# Fitting an antibody to a SET domain protein

How does a binder cover a surface where charges lie among aromatic and aliphatic side chains? Burying the greasy groups pays, but a charge stripped of water needs a partner. That was the problem posed by this site on a SET domain-containing protein from the Terrabacteria group. All structures and binding outcomes here were computed, not measured.

Target: MRIIYIKDTGKYGRGIYAACDIKKGEFIEEAPLIVIPKDEWKQMRKSILSNYVFQWGEHKAIALGYGSLYNHSYTPNARYHTNVDNCTILFYAFSDIKTGDEITVNYNGDPYDNSPLWFDVID

Starting antibody Fv: VH: EVKLEESGGGLVQPGGSMKLSCVASGFDFGKAEYNWVRQSPEKGLEWVAEIMYIGNKPVTYYAESVKGRFTISSDKSKRSVYLQMNNLRAEDTGIYFCSLLRQLLPYWGQGTLVTVSS VL: QAVVTQESALTTSPGETVTLTCRSSTGDVTQLILRNWVQEKPDHLFTGLIGGTSNRVPGVPARFSGSLIGDKAALTITGAQTDDEAIYFCALIYSSTMVFGGGTKLTVL

Predicted complex (target, then binder):
């Protein structure tokens, strides 16, 4: 049984939503990455991929599974940690998430970081 | 420098009420997860309640042993977190600490003693 | 209910390396459930040491380090000093609930 699902809402494109209640600190997903070296990213940065990448040191990364489909929020209900050894991103609840809520993360990493991102933020 | 100062402890009769305060300084008040933790000889360290912010909205969590009796709250303008304790019992006796996680780093106050006794 | 288990007491000598552990009754201690390590000195003086698995609080000496070893969290003191004599607690999170271990009393002789 899946605890998350994709919903296309039109305005923001697709987003990831909770299929059940998820408590603060609970695991959501471990998403494997495709790492894009910084030199190769120069060739791609004007593409749609710019809306889906994570920072990975000096490089960028696309997360598989649902990992690159979470929308950004400066008031997120989820957060993530990088797992360098496994080349993955671990997503988990930052606060309680109710069934039907959109699951969002702050792409700066820290849920409280209000720094601008490299892509346009639609709130 | 993160600083936390608790106040409001003292002696109270069973069934009574008491309000603890914690003043926080040295960082953006809304960018931390605030906790009350108590220490007693019988139970050691026991987490009591948490308040954190999602944007400007406070979100609260409670230990099962205090649900319905204790209320954690905050006042951003006073840089303060509060613990309203009602219907106090002898087992609520302990030293109450304000603690927080900021960027996952733990910080603690000095504690305030609460004694529930006839 | 989750139980967080630590050694009740350990003894070391100045200059020695000592490792304190933190175990969960529910399974492996992972980076998701490990919240922090704190030190208690007399009289009830608590100092945060490590956030998450390994992030040292500013001002904490570099001899303190945190890690995951096997199925446990670990706090290692490399080159223990006499003023490291204290009680050390770990804290884990389970579904919105924070749970502390019973604490390890470290004696440095």
């Amino acid at each position: 049984m899946r605890i998350i699902y994709i919903k296309d809402t039109g305005k923001y494109g697709r987003g990831i939503y909770a299929a059940c209640d998820i408590k603060k600190g609970e695991f959501i997903e471990e998403a494997p990455l495709i790492v894009i070296p910084k030199d190769e990213w120069k060739q791609m940065r004007k593409s749609i991929l710019s809306n889906y990448v994570f920072q990975w040191g000096e490089h960028k990364a696309i997360a598989l599974g649902y990992g690159s489909l979470y929308n950004h929020s400066y008031t997120p209900n989820a957060r993530y940690h990088t797992n360098v050894d496994n080349c993955t991103i671990l997503f988990y609840a930052f606060s309680d998430i109710k069934t039907g809520d959109e699951i969002t993360v702050n792409y700066n990493g820290d849920p409280y970081d209000n720094s601008p991102l490299w892509f346009d933020v639609i709130d | 420098e993160v600083k936390l100062e608790e106040s409001g402890g003292g002696l109270v009769q069973p069934g009574g009420s008491m309000k603890l305060s914690c003043v926080a300084s040295g960082f953006d008040f809304g960018k931390a997860e605030y906790n009350w933790v108590r220490q007693s000889p019988e139970k050691g360290l026991e987490w009591v309640a948490e308040i954190m912010y999602i944007g400007n909205k406070p979100v609260t969590y409670y230990a099962e042993s205090v649900k319905g009796r204790f209320t954690i709250s905050s006042d951003k303008s006073k840089r303060s977190v509060y613990l309203q304790m009602n219907n106090l019992r002898a087992e609520d006796t302990g030293i109450y600490f304000c603690s927080l996680l900021r960027q996952l780093l733990p910080y603690w106050g000095q504690g305030t003693l609460v004694t529930v006794s006839s | 209910q989750a139980v967080v288990t630590q050694e009740s007491a350990l003894t070391t000598s100045p200059g020695e390396t000592v490792t304190l552990t933190c175990r969960s009754s529910t399974g492996d201690v992972t980076q998701l459930i490990l919240r922090n390590w704190v030190q208690e000195k007399p009289d009830h003086l608590f100092t945060g040491l490590i956030g998450g698995t390994s992030n040292r609080v500013p001002g904490v000496p570099a001899r303190f380090s945190g890690s995951l070893i096997g199925d446990k969290a670990a706090l290692t003191i490399t080159g223990a000093q006499t003023d490291d004599e204290a009680i050390y607690f770990c804290a884990l999170i389970y579904s919105s609930t924070m749970v502390f271990g019973g604490g390890t009393k470290l004696t440095v002789l």

Numbering runs sequentially along each chain. Antibody residues carry VH or VL, and the rest belong to the target.

In the starting model, the target's Lys24 formed salt bridges with VH Glu33 and VH Glu50. CDR-H2 lay against Thr75, Phe94 and Ser95, while CDR-L1 reached Phe27, Leu90 and Tyr92. This design began as the current lead.

## VL serine 95 to threonine

Changing VL serine 95 to threonine was predicted to impair binding. In CDR-L3, the serine had rested against Lys23 and hydrogen-bonded to Glu26. Threonine keeps the hydroxyl but adds a methyl branch, which may have fitted poorly. The candidate had no reliable pose in which to check.

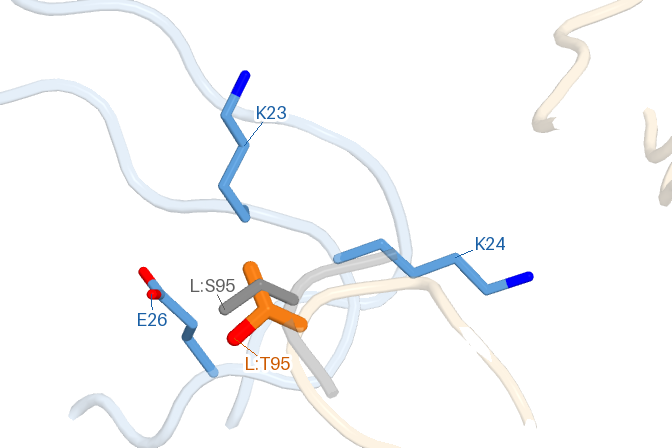
VL serine 95 to threonine near the target's Lys23, Lys24 and Glu26, with the old side chain gray, the new one orange and target residues blue. In every panel, a dashed line is a polar contact in that particular model; some don't hold up in repeat predictions, and the text doesn't count them.

## VL glutamine 31 to serine and VL serine 95 to threonine

Pairing VL glutamine 31 to serine with VL serine 95 to threonine was predicted to impair binding severely. The CDR-L1 glutamine had leaned on Leu90, perhaps beyond a serine's reach. No trustworthy pose emerged, but the steeper fall than with threonine alone suggested an added cost from the shortening.

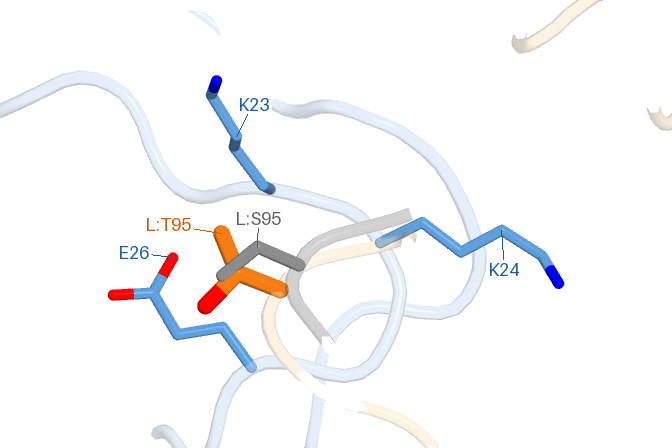
VL serine 95 to threonine beside the target's Lys23, Lys24 and Glu26.

## VH glutamate 50 to lysine

With VH glutamate 50 to lysine, the prediction was sharply impaired binding. This CDR-H2 carboxylate had paired with Lys24, so reversing its charge probably turned attraction into repulsion. The complex could not be modelled with confidence.

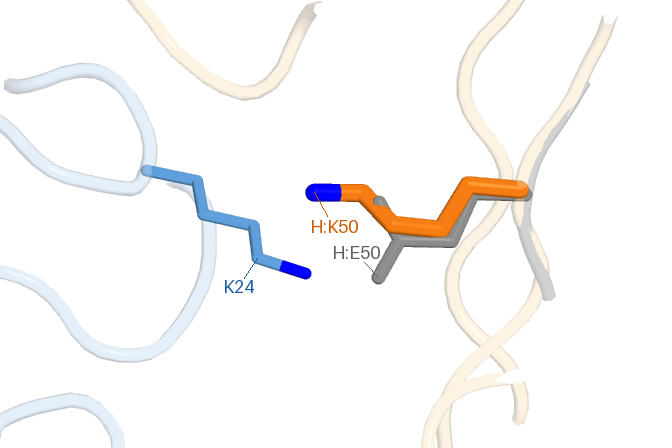
VH glutamate 50 to lysine, laid onto the earlier pose beside the target's Lys24.

## VH isoleucine 54 to lysine and VH leucine 104 to glycine

Together, VH isoleucine 54 to lysine and VH leucine 104 to glycine were predicted to impair binding greatly. The isoleucine had covered Thr75, Phe94 and Ser95, and the CDR-H3 leucine had met Arg79. One hydrophobic side chain became charged and the other vanished. Either could explain the result, and the pose was uncertain.

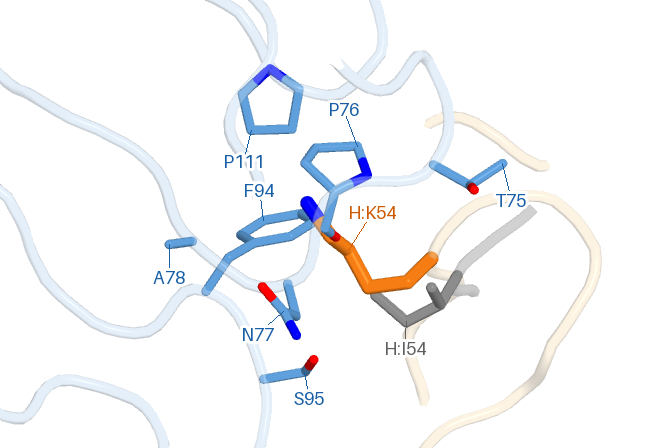
VH isoleucine 54 to lysine, laid onto the earlier pose near the target's Thr75, Phe94 and Ser95.

## VL isoleucine 93 to tryptophan and VL serine 95 to arginine

The candidate with VL isoleucine 93 to tryptophan and VL serine 95 to arginine was predicted to improve binding. Like the isoleucine, the tryptophan lay against Lys24, but it added a hydrogen bond to that residue's backbone. The arginine held no stable contact in this model, and backbone hydrogen bonds from VH Tyr53 to Tyr112 and VL Ser96 to Lys24 disappeared. A broad indole suits a lysine's long chain, although neither change could be credited alone. Both entered the current lead.

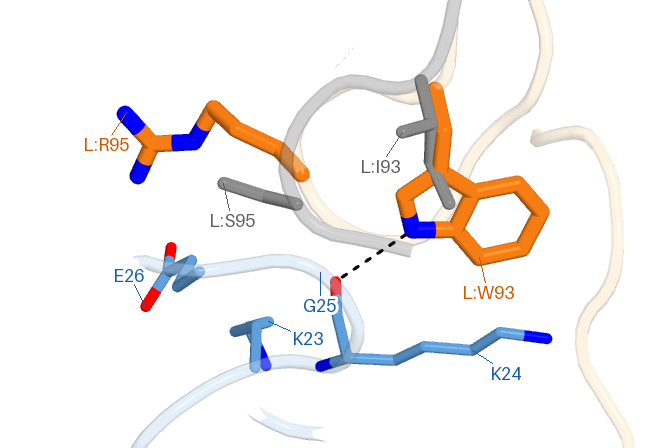
VL isoleucine 93 to tryptophan and VL serine 95 to arginine near the target's Lys23, Lys24, Gly25 and Glu26.

## VH glutamine 103 to leucine

Turning VH glutamine 103 to leucine was predicted to impair binding. The CDR-H3 glutamine had only grazed Asp110, whereas leucine pressed against it. Why would more contact hurt? Possibly it screened a carboxylate from water without offering a hydrogen bond.

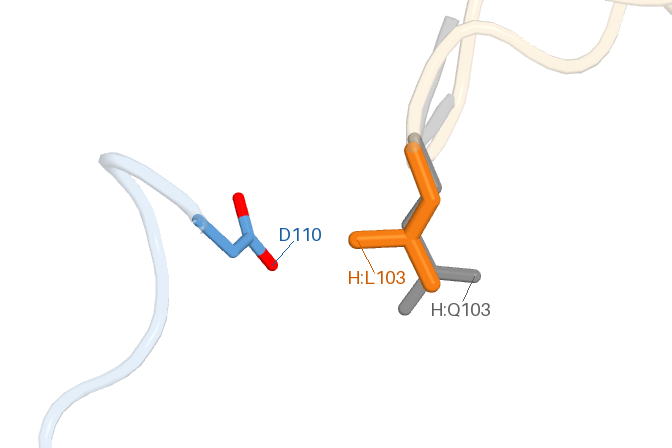
VH glutamine 103 to leucine beside the target's Asp110.

## VL threonine 53 to isoleucine

For VL threonine 53 to isoleucine, the prediction was improved binding. The CDR-L2 threonine had made no lasting contact, while isoleucine reached His81, plausibly giving that ring a nonpolar surface to rest on. Elsewhere, VH Glu33 traded its Lys24 salt bridge for packing and hydrogen bonding with Tyr112. VL Gln31 moved from Leu90 to Phe27, which VL Leu32 left. This candidate became the current lead.

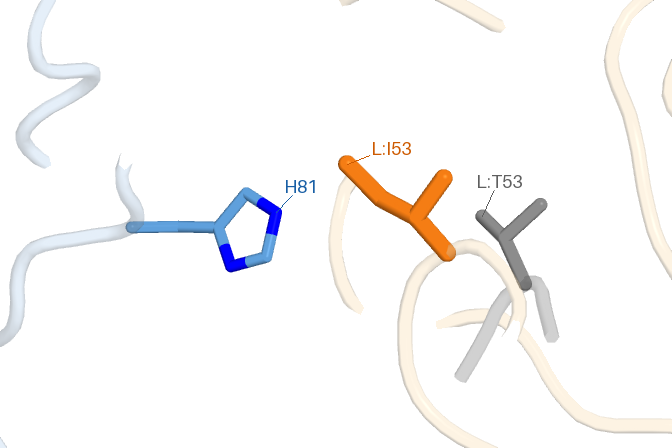
VL threonine 53 to isoleucine beside the target's His81.

## VH glutamate 33 to glutamine and VL serine 96 to glycine

Combining VH glutamate 33 to glutamine with VL serine 96 to glycine was predicted to impair binding. The neutral CDR-H1 glutamine merely brushed Tyr112. Glycine kept the backbone pairing with Lys24, which had by now returned, but lost the serine's other hydrogen bonds, to Asp96 and the Lys24 backbone. These polar losses probably mattered, in unknown shares.

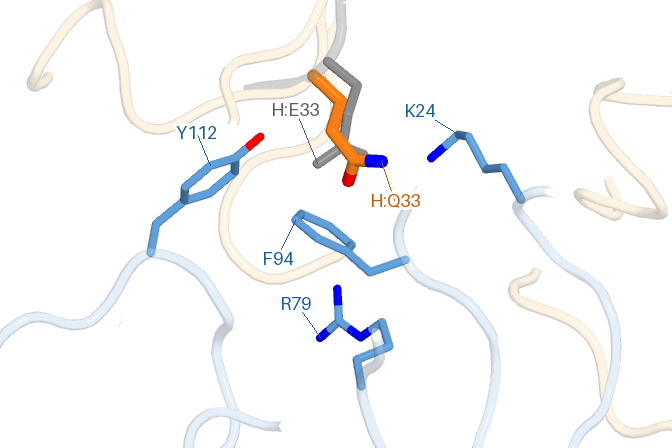
VH glutamate 33 to glutamine among the target's Lys24, Arg79, Phe94 and Tyr112.

## VL threonine 30 to tyrosine

Changing VL threonine 30 to tyrosine was predicted to improve binding. Where the CDR-L1 threonine had held no firm contact, tyrosine settled against Phe27, Glu30 and Leu90. It hydrogen-bonded to Glu30 and made a backbone hydrogen bond with Tyr92. It seemed well suited to this mixed patch, offering a ring for the greasy neighbours and a hydroxyl for the acid. VL Leu34 also gained His81 and VL Ile53 gained Asn83, although VL Gln31 left Phe27 and VL Ile33 left Tyr92. The tyrosine joined the current lead.

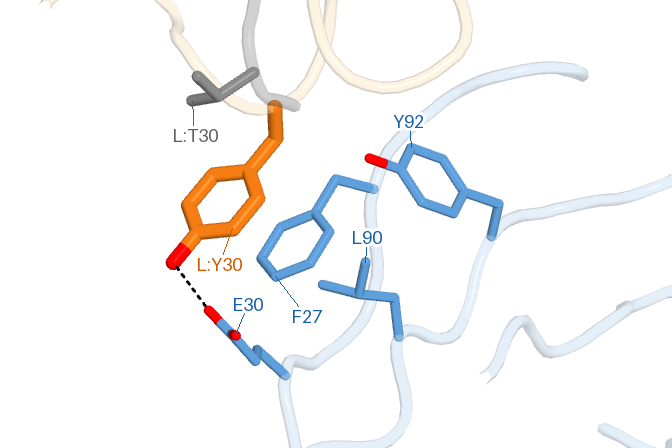
VL threonine 30 to tyrosine among the target's Phe27, Glu30, Leu90 and Tyr92.

## VH glycine 55 to aspartate

VH glycine 55 to aspartate was predicted to impair binding markedly. Glycine had scarcely met Thr75. Aspartate lay against it, but neighbouring VH Ile54 lost both Thr75 and Phe94. The new side chain apparently displaced a more useful one.

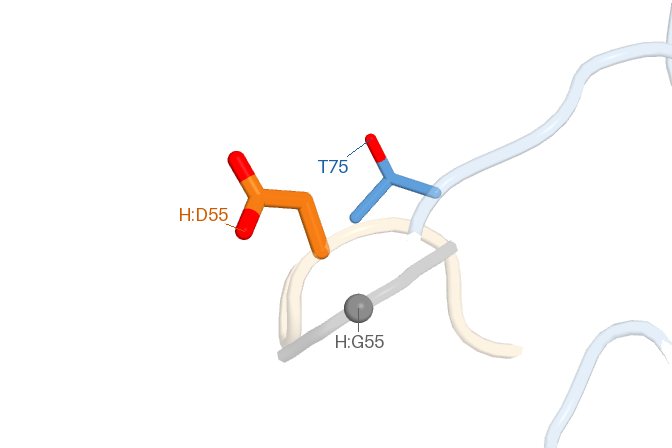
VH glycine 55 to aspartate beside the target's Thr75.

## VH glutamate 33 to glutamine and VH leucine 104 to tyrosine

Strongly impaired binding was predicted for VH glutamate 33 to glutamine with VH leucine 104 to tyrosine. Glutamine again lost the hold on Tyr112. Tyrosine kept the leucine's partners, now Arg79 and His81, yet VL Tyr30 lost its packing on Glu30 and VL Leu34 left Tyr92. The larger ring may have shifted the interface, but its effect was not isolated.

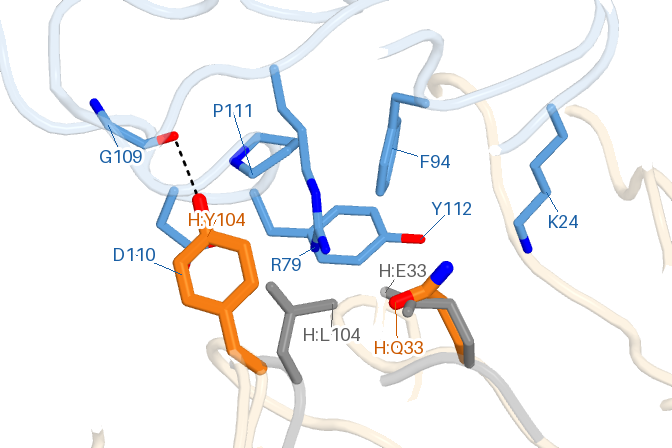
VH glutamate 33 to glutamine and VH leucine 104 to tyrosine near the target's Lys24, Arg79, Phe94, Asp110 and Tyr112.

## VH leucine 104 to isoleucine

Changing VH leucine 104 to isoleucine was predicted to impair binding heavily. The isomer lost Arg79 and only skimmed His81, while VL Ile53 slipped off Asn83. Isoleucine branches closer to the backbone, so shape seemed to matter beyond hydrophobicity.

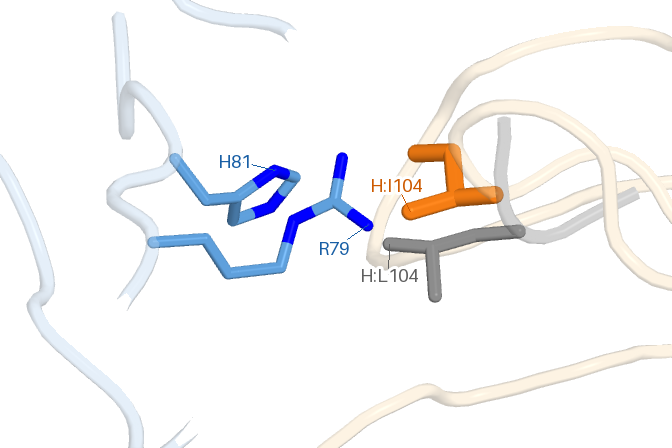
VH leucine 104 to isoleucine near the target's Arg79 and His81.

## VL tyrosine 30 to alanine

With VL tyrosine 30 to alanine came a prediction of greatly impaired binding. Alanine retained Phe27 and the backbone hydrogen bond with Tyr92, but lost Glu30 and Leu90, and VH Ile54 left Phe94. This suggested that the tyrosine's value lay largely in its ring and hydroxyl.

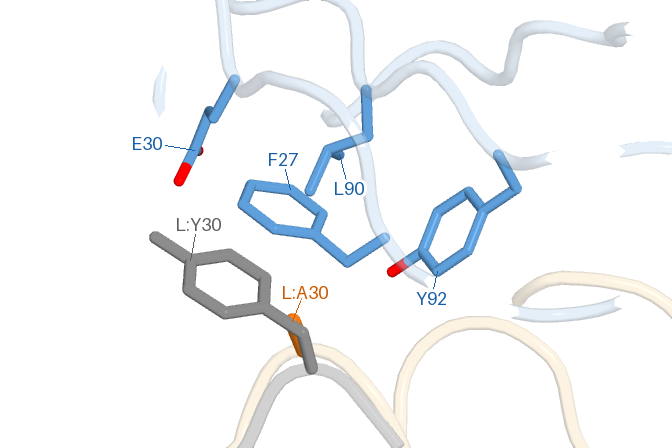
VL tyrosine 30 to alanine among the target's Phe27, Glu30, Leu90 and Tyr92.

## VH glycine 30 to isoleucine and VH glycine 55 to valine

Making both VH glycine 30 to isoleucine and VH glycine 55 to valine was predicted to impair binding substantially. The CDR-H1 isoleucine, like the glycine, hardly reached Tyr112. Valine took Thr75 from VH Ile54, as aspartate had. That echo pointed to crowding at VH position 55, though the changes were not separated.

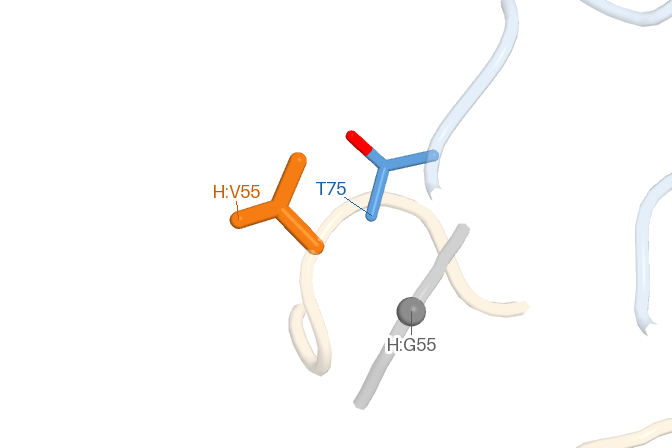
VH glycine 55 to valine beside the target's Thr75.

## VH glycine 30 to arginine

VH glycine 30 to arginine left predicted binding essentially unchanged. Both residues sat at the fringe of Tyr112, so the added charge probably stayed in water. The current lead was kept.

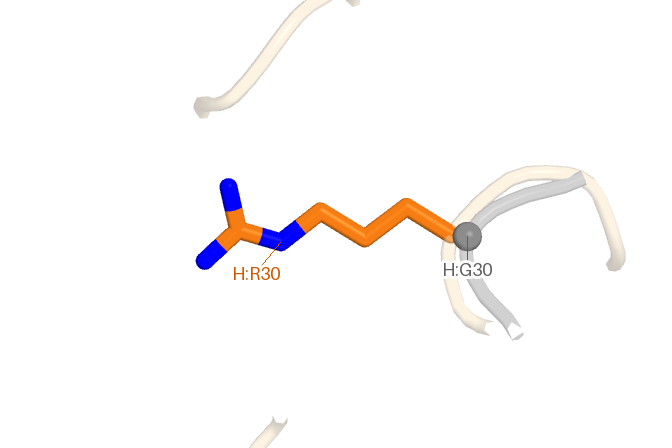
VH glycine 30 to arginine, with no target residue close enough to draw.

## VH alanine 32 to leucine and VH glutamate 50 to methionine

The pair VH alanine 32 to leucine and VH glutamate 50 to methionine was predicted to impair binding severely. The alanine had been marginally in touch with Tyr112, and the glutamate had paired with Lys24. Methionine cannot make that salt bridge, and leucine may have crowded CDR-H1. No dependable pose was available to examine either idea.

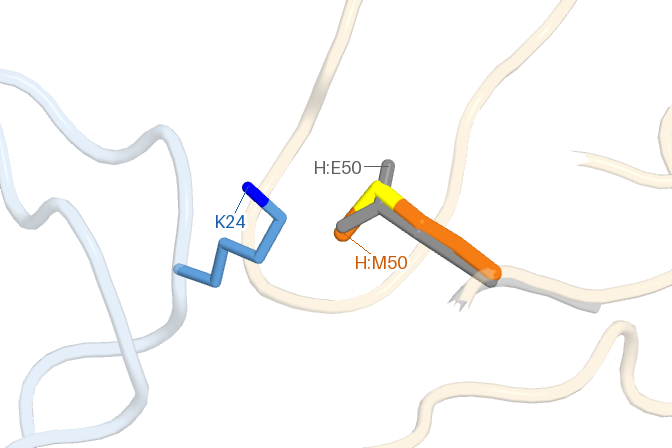
VH glutamate 50 to methionine, laid onto the earlier pose beside the target's Lys24.

## VH glycine 30 to serine

Predicted binding was about the same with VH glycine 30 to serine. Contact with Tyr112 remained faint, consistent with a position on the rim. The current lead stayed.

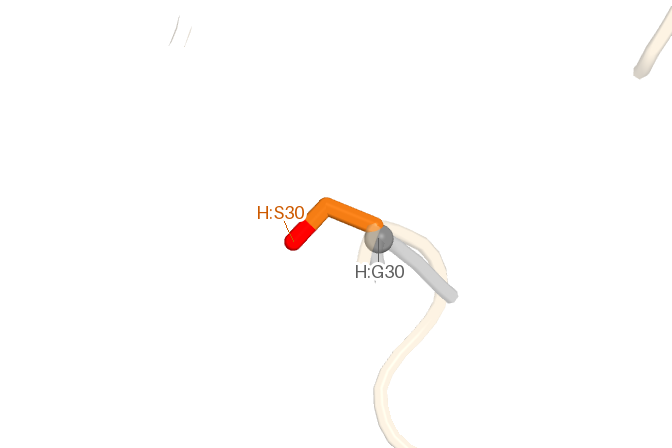
VH glycine 30 to serine, with no target residue near enough to draw.

## What this target wants

The best design carried VL threonine 30 to tyrosine, threonine 53 to isoleucine, isoleucine 93 to tryptophan and serine 95 to arginine. It was predicted to bind far better than the start, with a confidently modelled interface.

Final Fv: VH: EVKLEESGGGLVQPGGSMKLSCVASGFDFGKAEYNWVRQSPEKGLEWVAEIMYIGNKPVTYYAESVKGRFTISSDKSKRSVYLQMNNLRAEDTGIYFCSLLRQLLPYWGQGTLVTVSS VL: QAVVTQESALTTSPGETVTLTCRSSTGDVYQLILRNWVQEKPDHLFTGLIGGISNRVPGVPARFSGSLIGDKAALTITGAQTDDEAIYFCALWYRSTMVFGGGTKLTVL

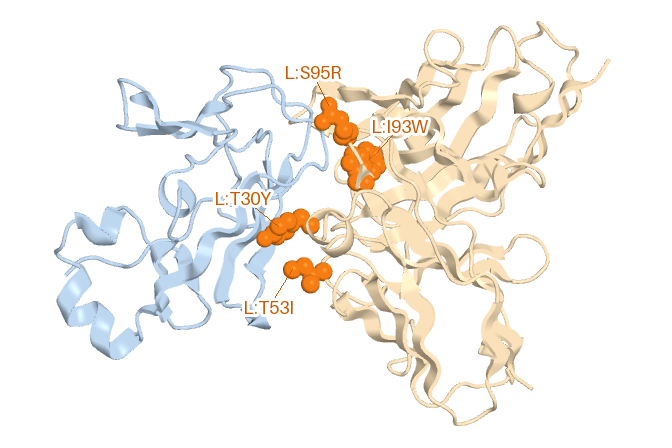
The final complex, with the target pale blue, the antibody pale orange and the changed side chains as orange spheres.

The predictions favored surrounding the target's Lys24 with an acid at VH Glu50, packing from VH Met52, VH Tyr61 and VL Trp93, and hydrogen bonds from VL Ser96. Next door, VL Arg95 ultimately lay along Lys23 and formed a salt bridge with Glu26.

On the strands, they favored VL Tyr30 across Phe27, Glu30 and Leu90, with aliphatic VL Ile53, VL Leu34 and VH Leu104 around His81. VH Ile54 covered Thr75 and Phe94, and VH Glu33 held Tyr112. VH position 30 tolerated arginine or serine.

The predictions argued against removing the acid facing Lys24, adding a side chain at VH position 55, reshaping VH Leu104, trimming VL Tyr30 or setting leucine against Asp110. They favored new contacts that matched the local chemistry without dislodging useful neighbours.